# Designing a minibinder against a TetR/AcrR regulator

The target is a TetR/AcrR family transcriptional regulator from Lactobacillaceae.

Target sequence: MYPYFADKEELKIAVINDFLDSLTEQIKEELQGISGEEALRIYGRKLHELLLIQPRLTRLAFGRIDYSQKEEARNHFKDLVELLENLIEPFTKNDVDVINRARLYRAVIFGYAQNELWGLFKLALVPAQTSFEFTLEEAITTITA

Starting binder: MSRRSGASGTQFSRVLRLLKILRASGLNDVVEEIVEEIDGSDDPDMIEQVLRLAQRVMRSVSDEVREELRRIVRGMRRELRRSS

Predicted structure:
Amino acid sequence: MYPYFADKEELKIAVINDFLDSLTEQIKEELQGISGEEALRIYGRKLHELLLIQPRLTRLAFGRIDYSQKEEARNHFKDLVELLENLIEPFTKNDVDVINRARLYRAVIFGYAQNELWGLFKLALVPAQTSFEFTLEEAITTITA
Amino acid sequence: MSRRSGASGTQFSRVLRLLKILRASGLNDVVEEIVEEIDGSDDPDMIEQVLRLAQRVMRSVSDEVREELRRIVRGMRRELRRSS
């Protein structure tokens, strides 16, 4: 029935939804049977990798869309976030705490990836990947405290 | 098909299916080029650019993937002929 998109904006949203689902599914596949801090590490490393190897999809999904206006895309993004929230929940004291820690962890991963995609870490004294690993470990320490 | 965006709507579904196949085949560079065409605001006809990109990879994919791409490409070309 819906092979039909009314305009190019609807196609963009469908492409974004497919990308978000792909992120969630690939991360889930690596998380099978794993929990705790190691699960958080896998989530962060895999998400970072997937964002960097698909820079145009990443910019499309996270640089140009207003999710407050696109409920279906927001629901697909929510699946990715809920996966993270489930991993964080055992370290937390309530739902607000889960939300805050998940927002911190996401901000670290997406913010770091965004700086990389802007080319801000090229020709630096420390390789970007080395500083990513440092940053990720500090974030895990914070959100599991 | 001849609605304001009817022909485009069917073509956009083909673009999405093509992207899924190319991603599953590990052709992320081509997927990224197609996404650039989708995201462009003032670019030439997106469908013709997508067709060129799909044709470029036909010889480098498996026979199974090639046949699926050919079906999609033929549909896209057929739709363009009806629109012109």
């Amino acid at each position: 029935m819906y092979p039909y998109f009314a305009d190019k904006e609807e196609l963009k949203i469908a492409v974004i939804n497919d990308f978000l689902d792909s992120l969630t599914e690939q991360i889930k596949e690596e998380l099978q049977g794993i929990s705790g801090e190691e699960a958080l590490r896998i989530y962060g490393r895999k998400l970072h990798e997937l964002l960097l190897i698909q820079p145009r999809l990443t910019r499309l999904a996270f640089g140009r869309i207003d999710y407050s206006q696109k409920e279906e895309a927001r629901n697909h993004f929510k699946d990715l976030v809920e996966l993270l929230e489930n991993l964080i929940e055992p370290f937390t004291k309530n739902d607000v705490d889960v939300i805050n820690r998940a927002r911190l962890y996401r901000a670290v991963i997406f913010g770091y990836a965004q700086n990389e995609l802007w080319g801000l870490f090229k020709l630096a004294l420390v390789p970007a990947q080395t500083s990513f690993e440092f940053t990720l470990e500090e974030a895990i320490t914070t959100i599991t405290a | 098909m001849s609605r304001r965006s009817g022909a485009s709507g069917t073509q956009f579904s083909r673009v999405l299916r093509l992207l899924k196949i190319l991603r599953a085949s590990g052709l992320n560079d081509v997927v990224e080029e197609i996404v650039e065409e989708i995201d462009g605001s003032d670019d030439p006809d997106m469908i013709e650019q997508v067709l060129r990109l799909a044709q470029r990879v036909m010889r480098s994919v498996s026979d199974e993937v090639r046949e699926e791409l050919r079906r999609i490409v033929r549909g896209m070309r057929r739709e363009l002929r009806r629109s012109s």

Every structure and binding outcome here is predicted by computation, and none has been measured.

## Binder helices 1 and 2 and the N-terminal loop

The first variant mutates the binder from E to F at position 32, in helix 2. The glutamate rests against target Q54, P55 and R56 and hydrogen-bonds to the backbone of R56 and L57. Predicted binding is far looser than for the starting design. F32 keeps only the R56 contact and the binder shifts, probably because a phenyl ring cannot supply those hydrogen bonds.

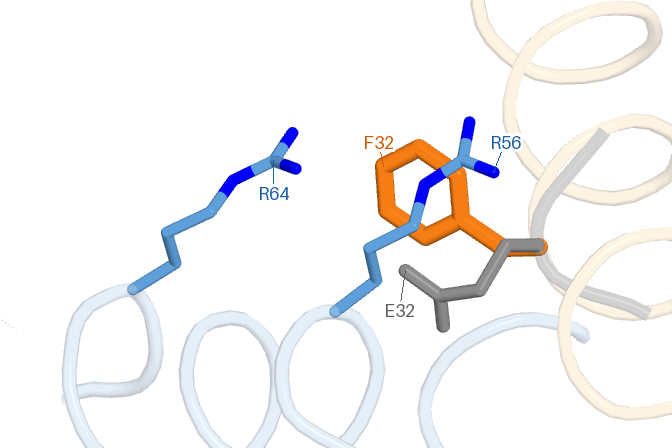
E to F at position 32 near target R56 and R64, with the old binder laid onto the new pose (old side chain gray, new orange, target residues blue). Here and below, any dashes link polar atoms that lie close in one sampled model; the text counts only contacts that most of the models share.

The next variant combines S to Q at position 5 with E to T at position 36. S5 hydrogen-bonds to target Y4, and E36 forms a salt bridge with target R56. Computed binding is about equivalent to the start. Q5 only grazes target A6, while T36 hydrogen-bonds to R56, which may make up for the lost charge pair.

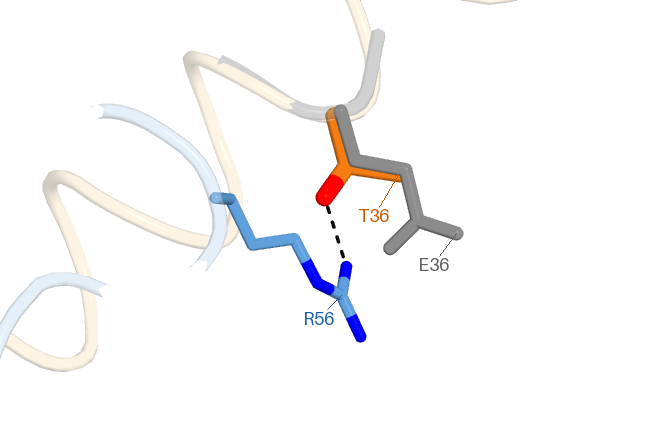
E to T at position 36, beside target R56.

Now S to L at position 5 accompanies F to L at position 12, replacing the serine bonded to target Y4 and a ring lying against target F5, D7, K8 and L11. This binder is predicted to underperform the start. L5 finds no lasting partner, the pose moves, and L12 meets target F5, E10, L11 and A14. The ring may help seat helix 1, but the two effects cannot be separated.

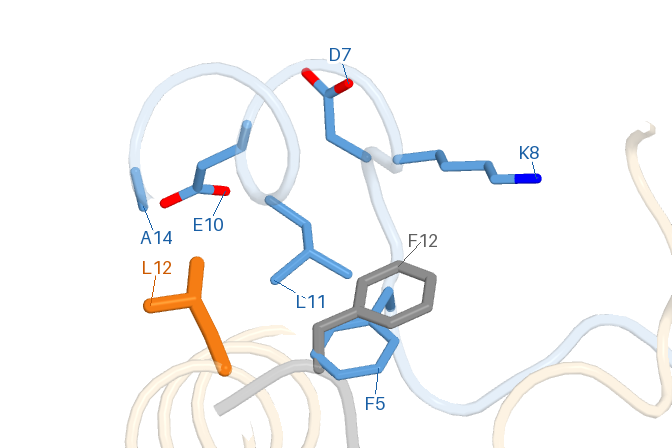
F to L at position 12, among target F5, D7, K8, E10, L11 and A14.

Further along helix 1, L to F at position 19 replaces a leucine that touches target V15. Modelled binding is tighter, and this becomes the best design so far. F19 keeps V15 and reaches target D18 and L57, so the larger ring plausibly fills space between the target's helices. Binder D43 also gains a salt bridge with target K8.

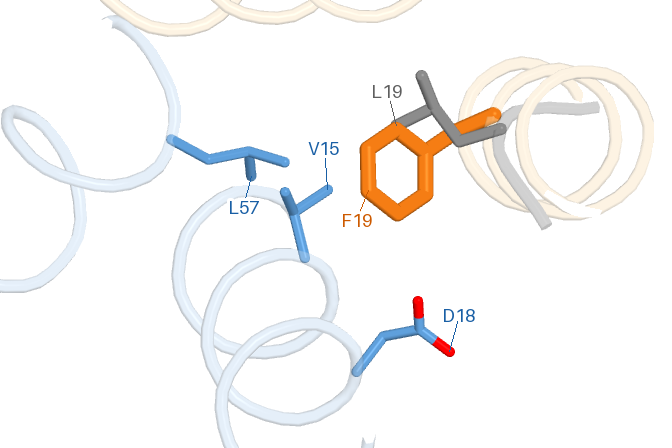
L to F at position 19, with target V15, D18 and L57.

## The target surface around Q54 to L57

With F19 carried forward, E to F at position 32 again removes the glutamate bonded to the backbone of target R56 and L57. The prediction is far weaker than for the best design so far. The binder cannot be placed reliably, so its new contacts are unknown.

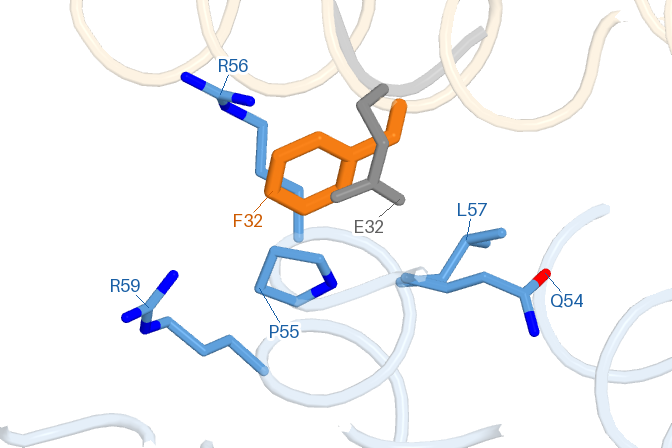
E to F at position 32, laid onto the earlier design's pose near target Q54, P55, R56, L57 and R59.

Next door, V to W at position 31 enlarges a residue that only brushes target L57. The variant is expected to underperform the best design so far. W31 contacts target Q54 and L57, but binder D43 loses its salt bridge to target K8. The added bulk may disturb the fit elsewhere.

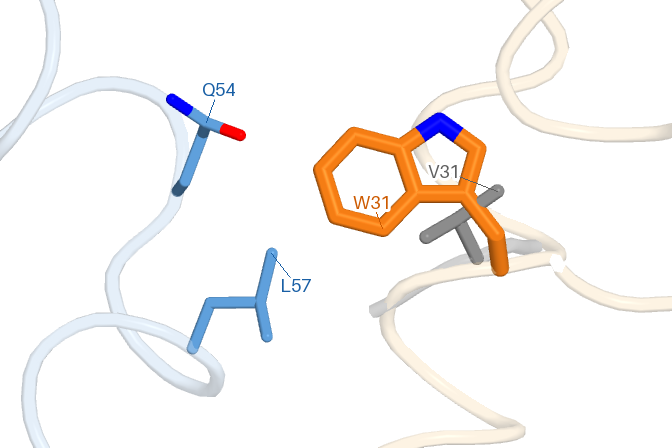
V to W at position 31, beside target Q54 and L57.

E to A at position 32 trims away the carboxylate that holds the backbone of target R56 and L57. Predicted binding is looser than for the best design so far. A32 still touches both residues, but the hydrogen bonds vanish and the binder shifts. Since a small residue also loses ground, bulk alone seems unlikely to explain the phenylalanine results.

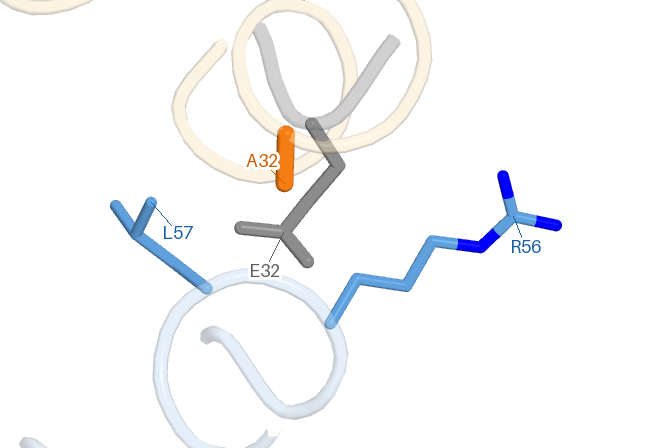
E to A at position 32 near target R56 and L57, with the old binder laid onto the new pose.

## Around the target's charged side chains

In helix 3, D to E at position 43 lengthens the side chain paired with target K8. The binder is modelled to roughly match the best design so far. E43 holds no steady contact, which suggests that this salt bridge contributes little.

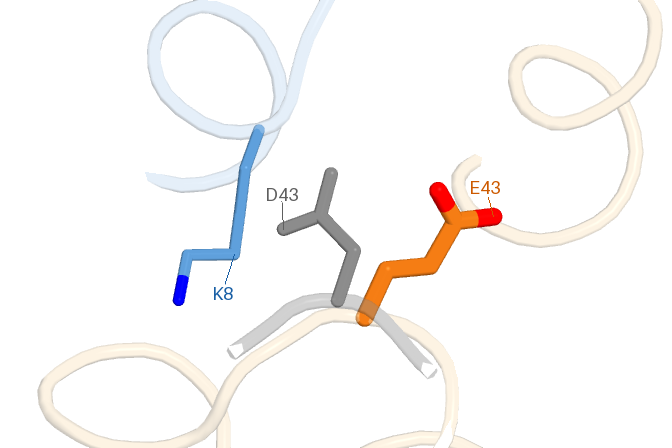
D to E at position 43, near target K8.

L to R at position 16 puts a charge where leucine meets target F5, A14 and V15. Computed binding is weaker than for the best design so far. R16 touches target F5, L11 and A14 and pairs with target D18, while binder F19 and R23 lose their contacts with D18. The new salt bridge seems merely to displace existing interactions.

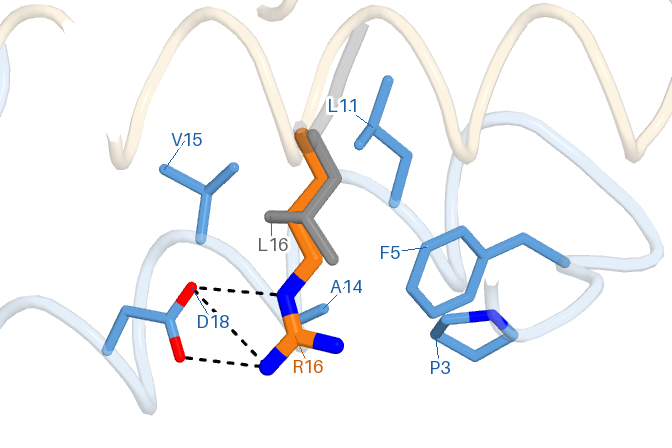
L to R at position 16, among target P3, F5, L11, A14, V15 and D18.

E to W at position 36 comes with G to N at position 40. E36 pairs with target R56, and G40 has no stable contact at this stage. The variant is predicted to outbind the best design so far, and both mutations are kept. W36 lies against R56, and N40 just reaches target R64. An indole against arginine may be favorable, though neither mutation is tested alone.

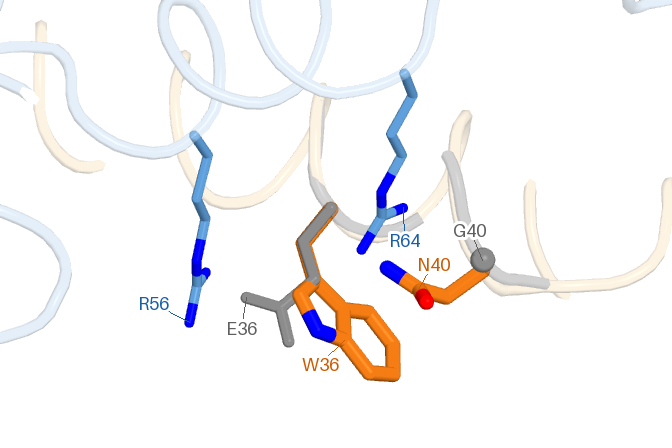
E to W at position 36 and G to N at position 40, with target R56 and R64.

On this background, E to K at position 32 joins E to Y at position 33. E32 bonds to the backbone of target R56 and L57, whereas E33 only skims R56. Predicted binding is far looser, and no dependable pose emerges. Lysine cannot accept hydrogen bonds as glutamate does, a likely cause, although Y33 may contribute.

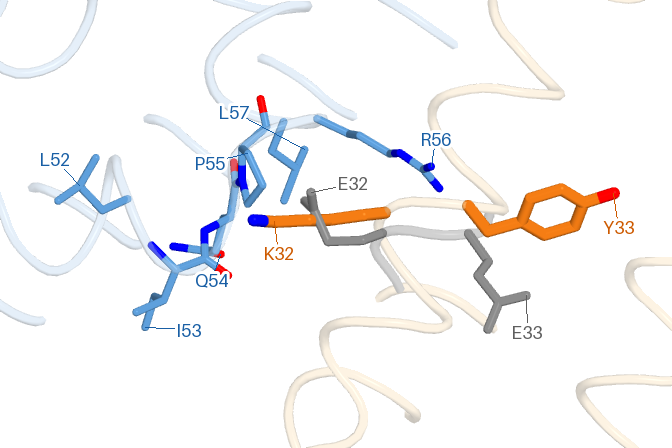
E to K at position 32 and E to Y at position 33, laid onto the earlier design's pose beside target L52 through L57.

D to N at position 42 and I to M at position 72 alter residues in slight contact with target K8 and Y2, respectively. Modelled binding is about equivalent to that of the best design so far. Both contacts stay marginal, as might be expected at the rim of an interface.

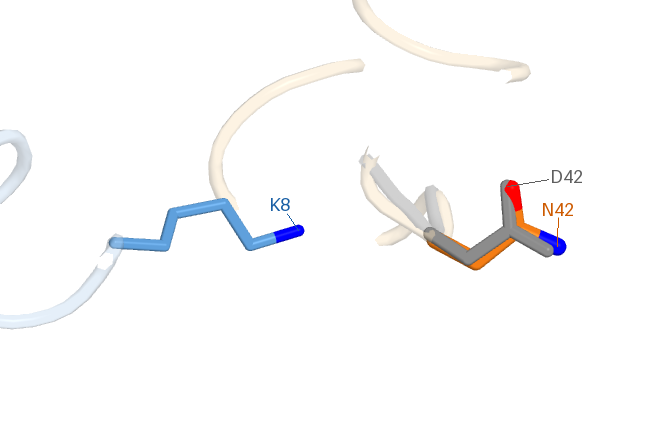
D to N at position 42, near target K8.

E to V at position 32 swaps the group bonded to the backbone of target R56 and L57 for a branched hydrocarbon. The binder is predicted to fall far short of the best design so far. V32 touches both residues without hydrogen bonds, and the pose shifts. Nonpolar contact apparently cannot replace this polar anchor.

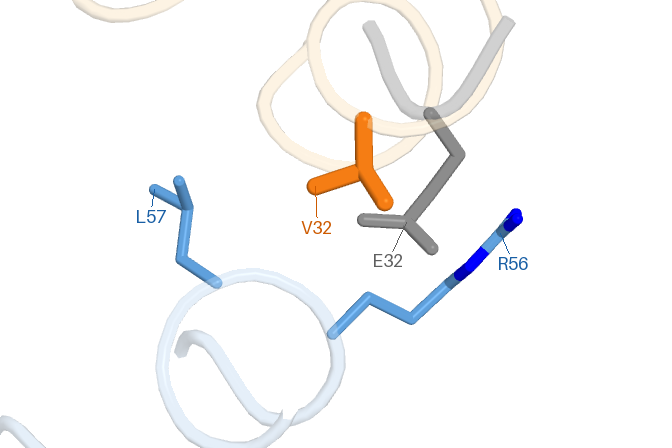
E to V at position 32 near target R56 and L57, with the old binder laid onto the new pose.

## The target's N-terminal loop and first helix

G to A at position 9 adds a methyl group where the binder has no consistent contact. Predicted binding is on par with the best design so far. A9 meets target Y4 and F5, but these contacts seem to add little.

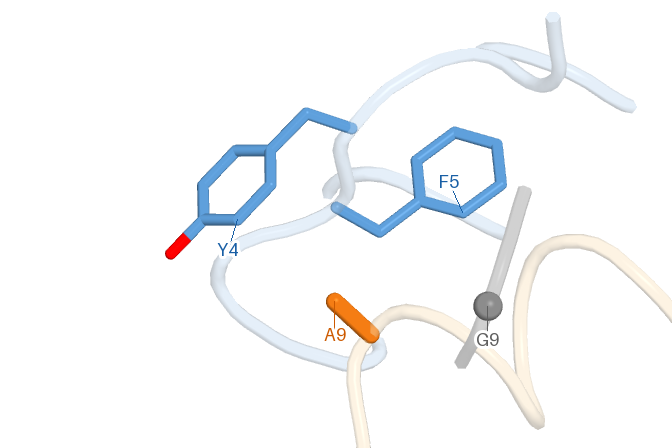
G to A at position 9 near target Y4 and F5, with the old binder laid onto the new pose.

L to Y at position 16 replaces the leucine against target F5, A14 and V15. Computed binding is stronger, making this the best design so far. Y16 keeps those partners and adds target Y2, P3 and L11. Binder K20 now touches Y2 and pairs with target D18, although binder D39 loses its salt bridge to target K12. The broad, uncharged ring probably spans loop and helix without competing for D18 as arginine does.

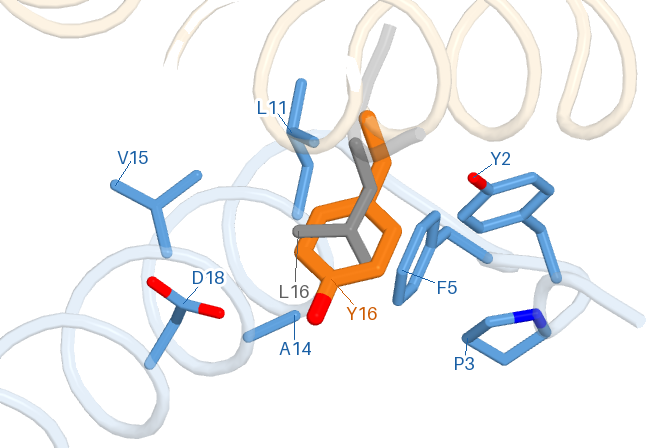
L to Y at position 16, among target Y2, P3, F5, L11, A14, V15 and D18.

With Y16 retained, D to E at position 43 again alters the salt bridge to target K8. The variant is expected to roughly match the best design so far. E43 touches K8 without the charge pairing, another sign that the bridge is dispensable.

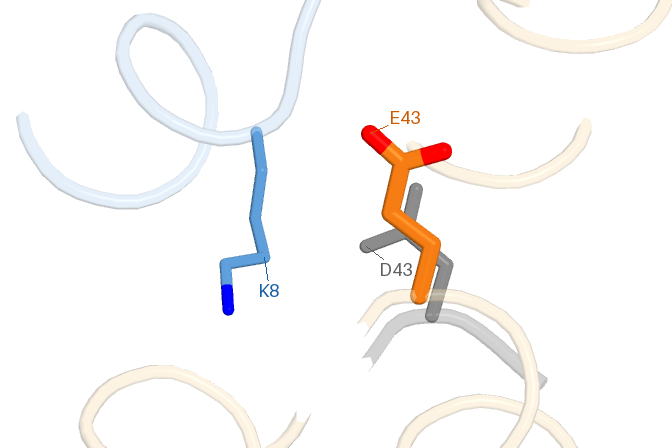
D to E at position 43, beside target K8.

S to E at position 13 replaces a serine hydrogen-bonded to the backbone of target P3. Predicted binding is about equivalent to that of the best design so far. E13 leans on target F5 instead, perhaps an even trade.

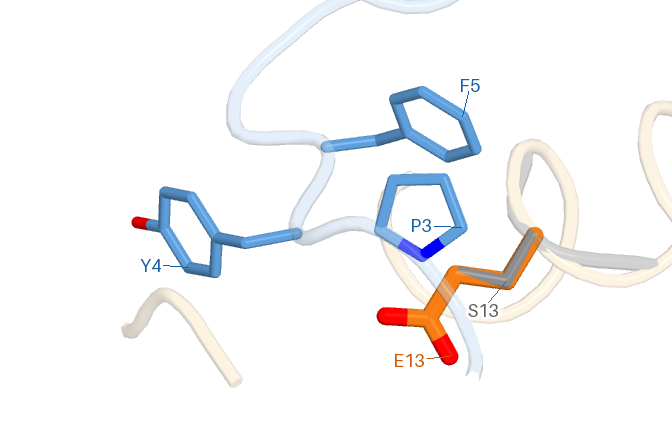
S to E at position 13, with target P3, Y4 and F5.

Y to I at position 16 is paired with E to R at position 68. Y16 covers target Y2, P3, F5, L11, A14 and V15, while E68 grazes Y2. This binder is modelled to underperform the best design so far. I16 keeps only F5, A14 and V15, R68 has no steady partner, and binder K20 loses target Y2 and D18. Loss of the ring is the likelier cause, though it is not isolated.

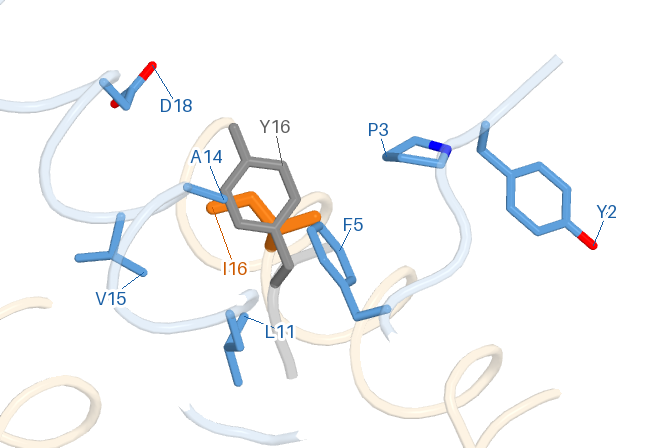
Y to I at position 16, among target Y2, P3, F5, L11, A14, V15 and D18.

## The whole interface

The best design overall carries Y16, F19, W36 and N40. Its interface is modelled with confidence, and its predicted binding is far better than at the start.

Final binder: MSRRSGASGTQFSRVYRLFKILRASGLNDVVEEIVWEIDNSDDPDMIEQVLRLAQRVMRSVSDEVREELRRIVRGMRRELRRSS

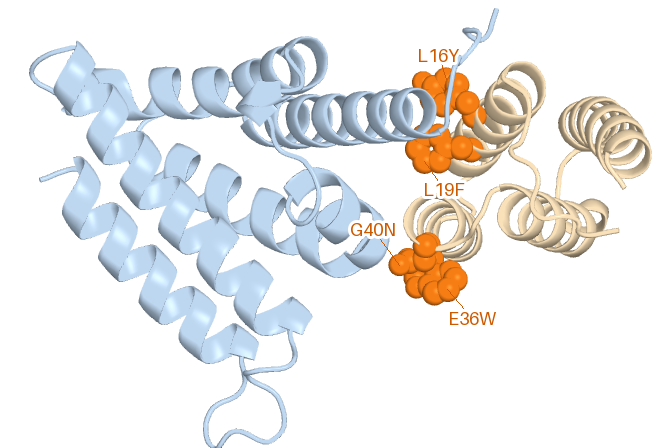
The final complex, with the target pale blue, the binder pale orange and side chains that differ from the start as orange spheres.

The predictions favor aromatic residues along binder helix 1: Y16 across the target's N-terminal loop and first helix, F19 between target V15 and L57, and probably F12 against target F5 and L11. Beside them, binder K20 and R23 pair with target D18.

On helix 2, they favor glutamate at position 32, bonded to the backbone of target R56 and L57, and they favor W36 and N40 as a pair. Binder V35, I38 and D39 also make contacts but are never varied. Positions 9, 13, 42, 43 and 72 tolerate the mutations tried.

The predictions argue most strongly against replacing E32. They also disfavor arginine, and probably isoleucine, at position 16, and tryptophan at position 31.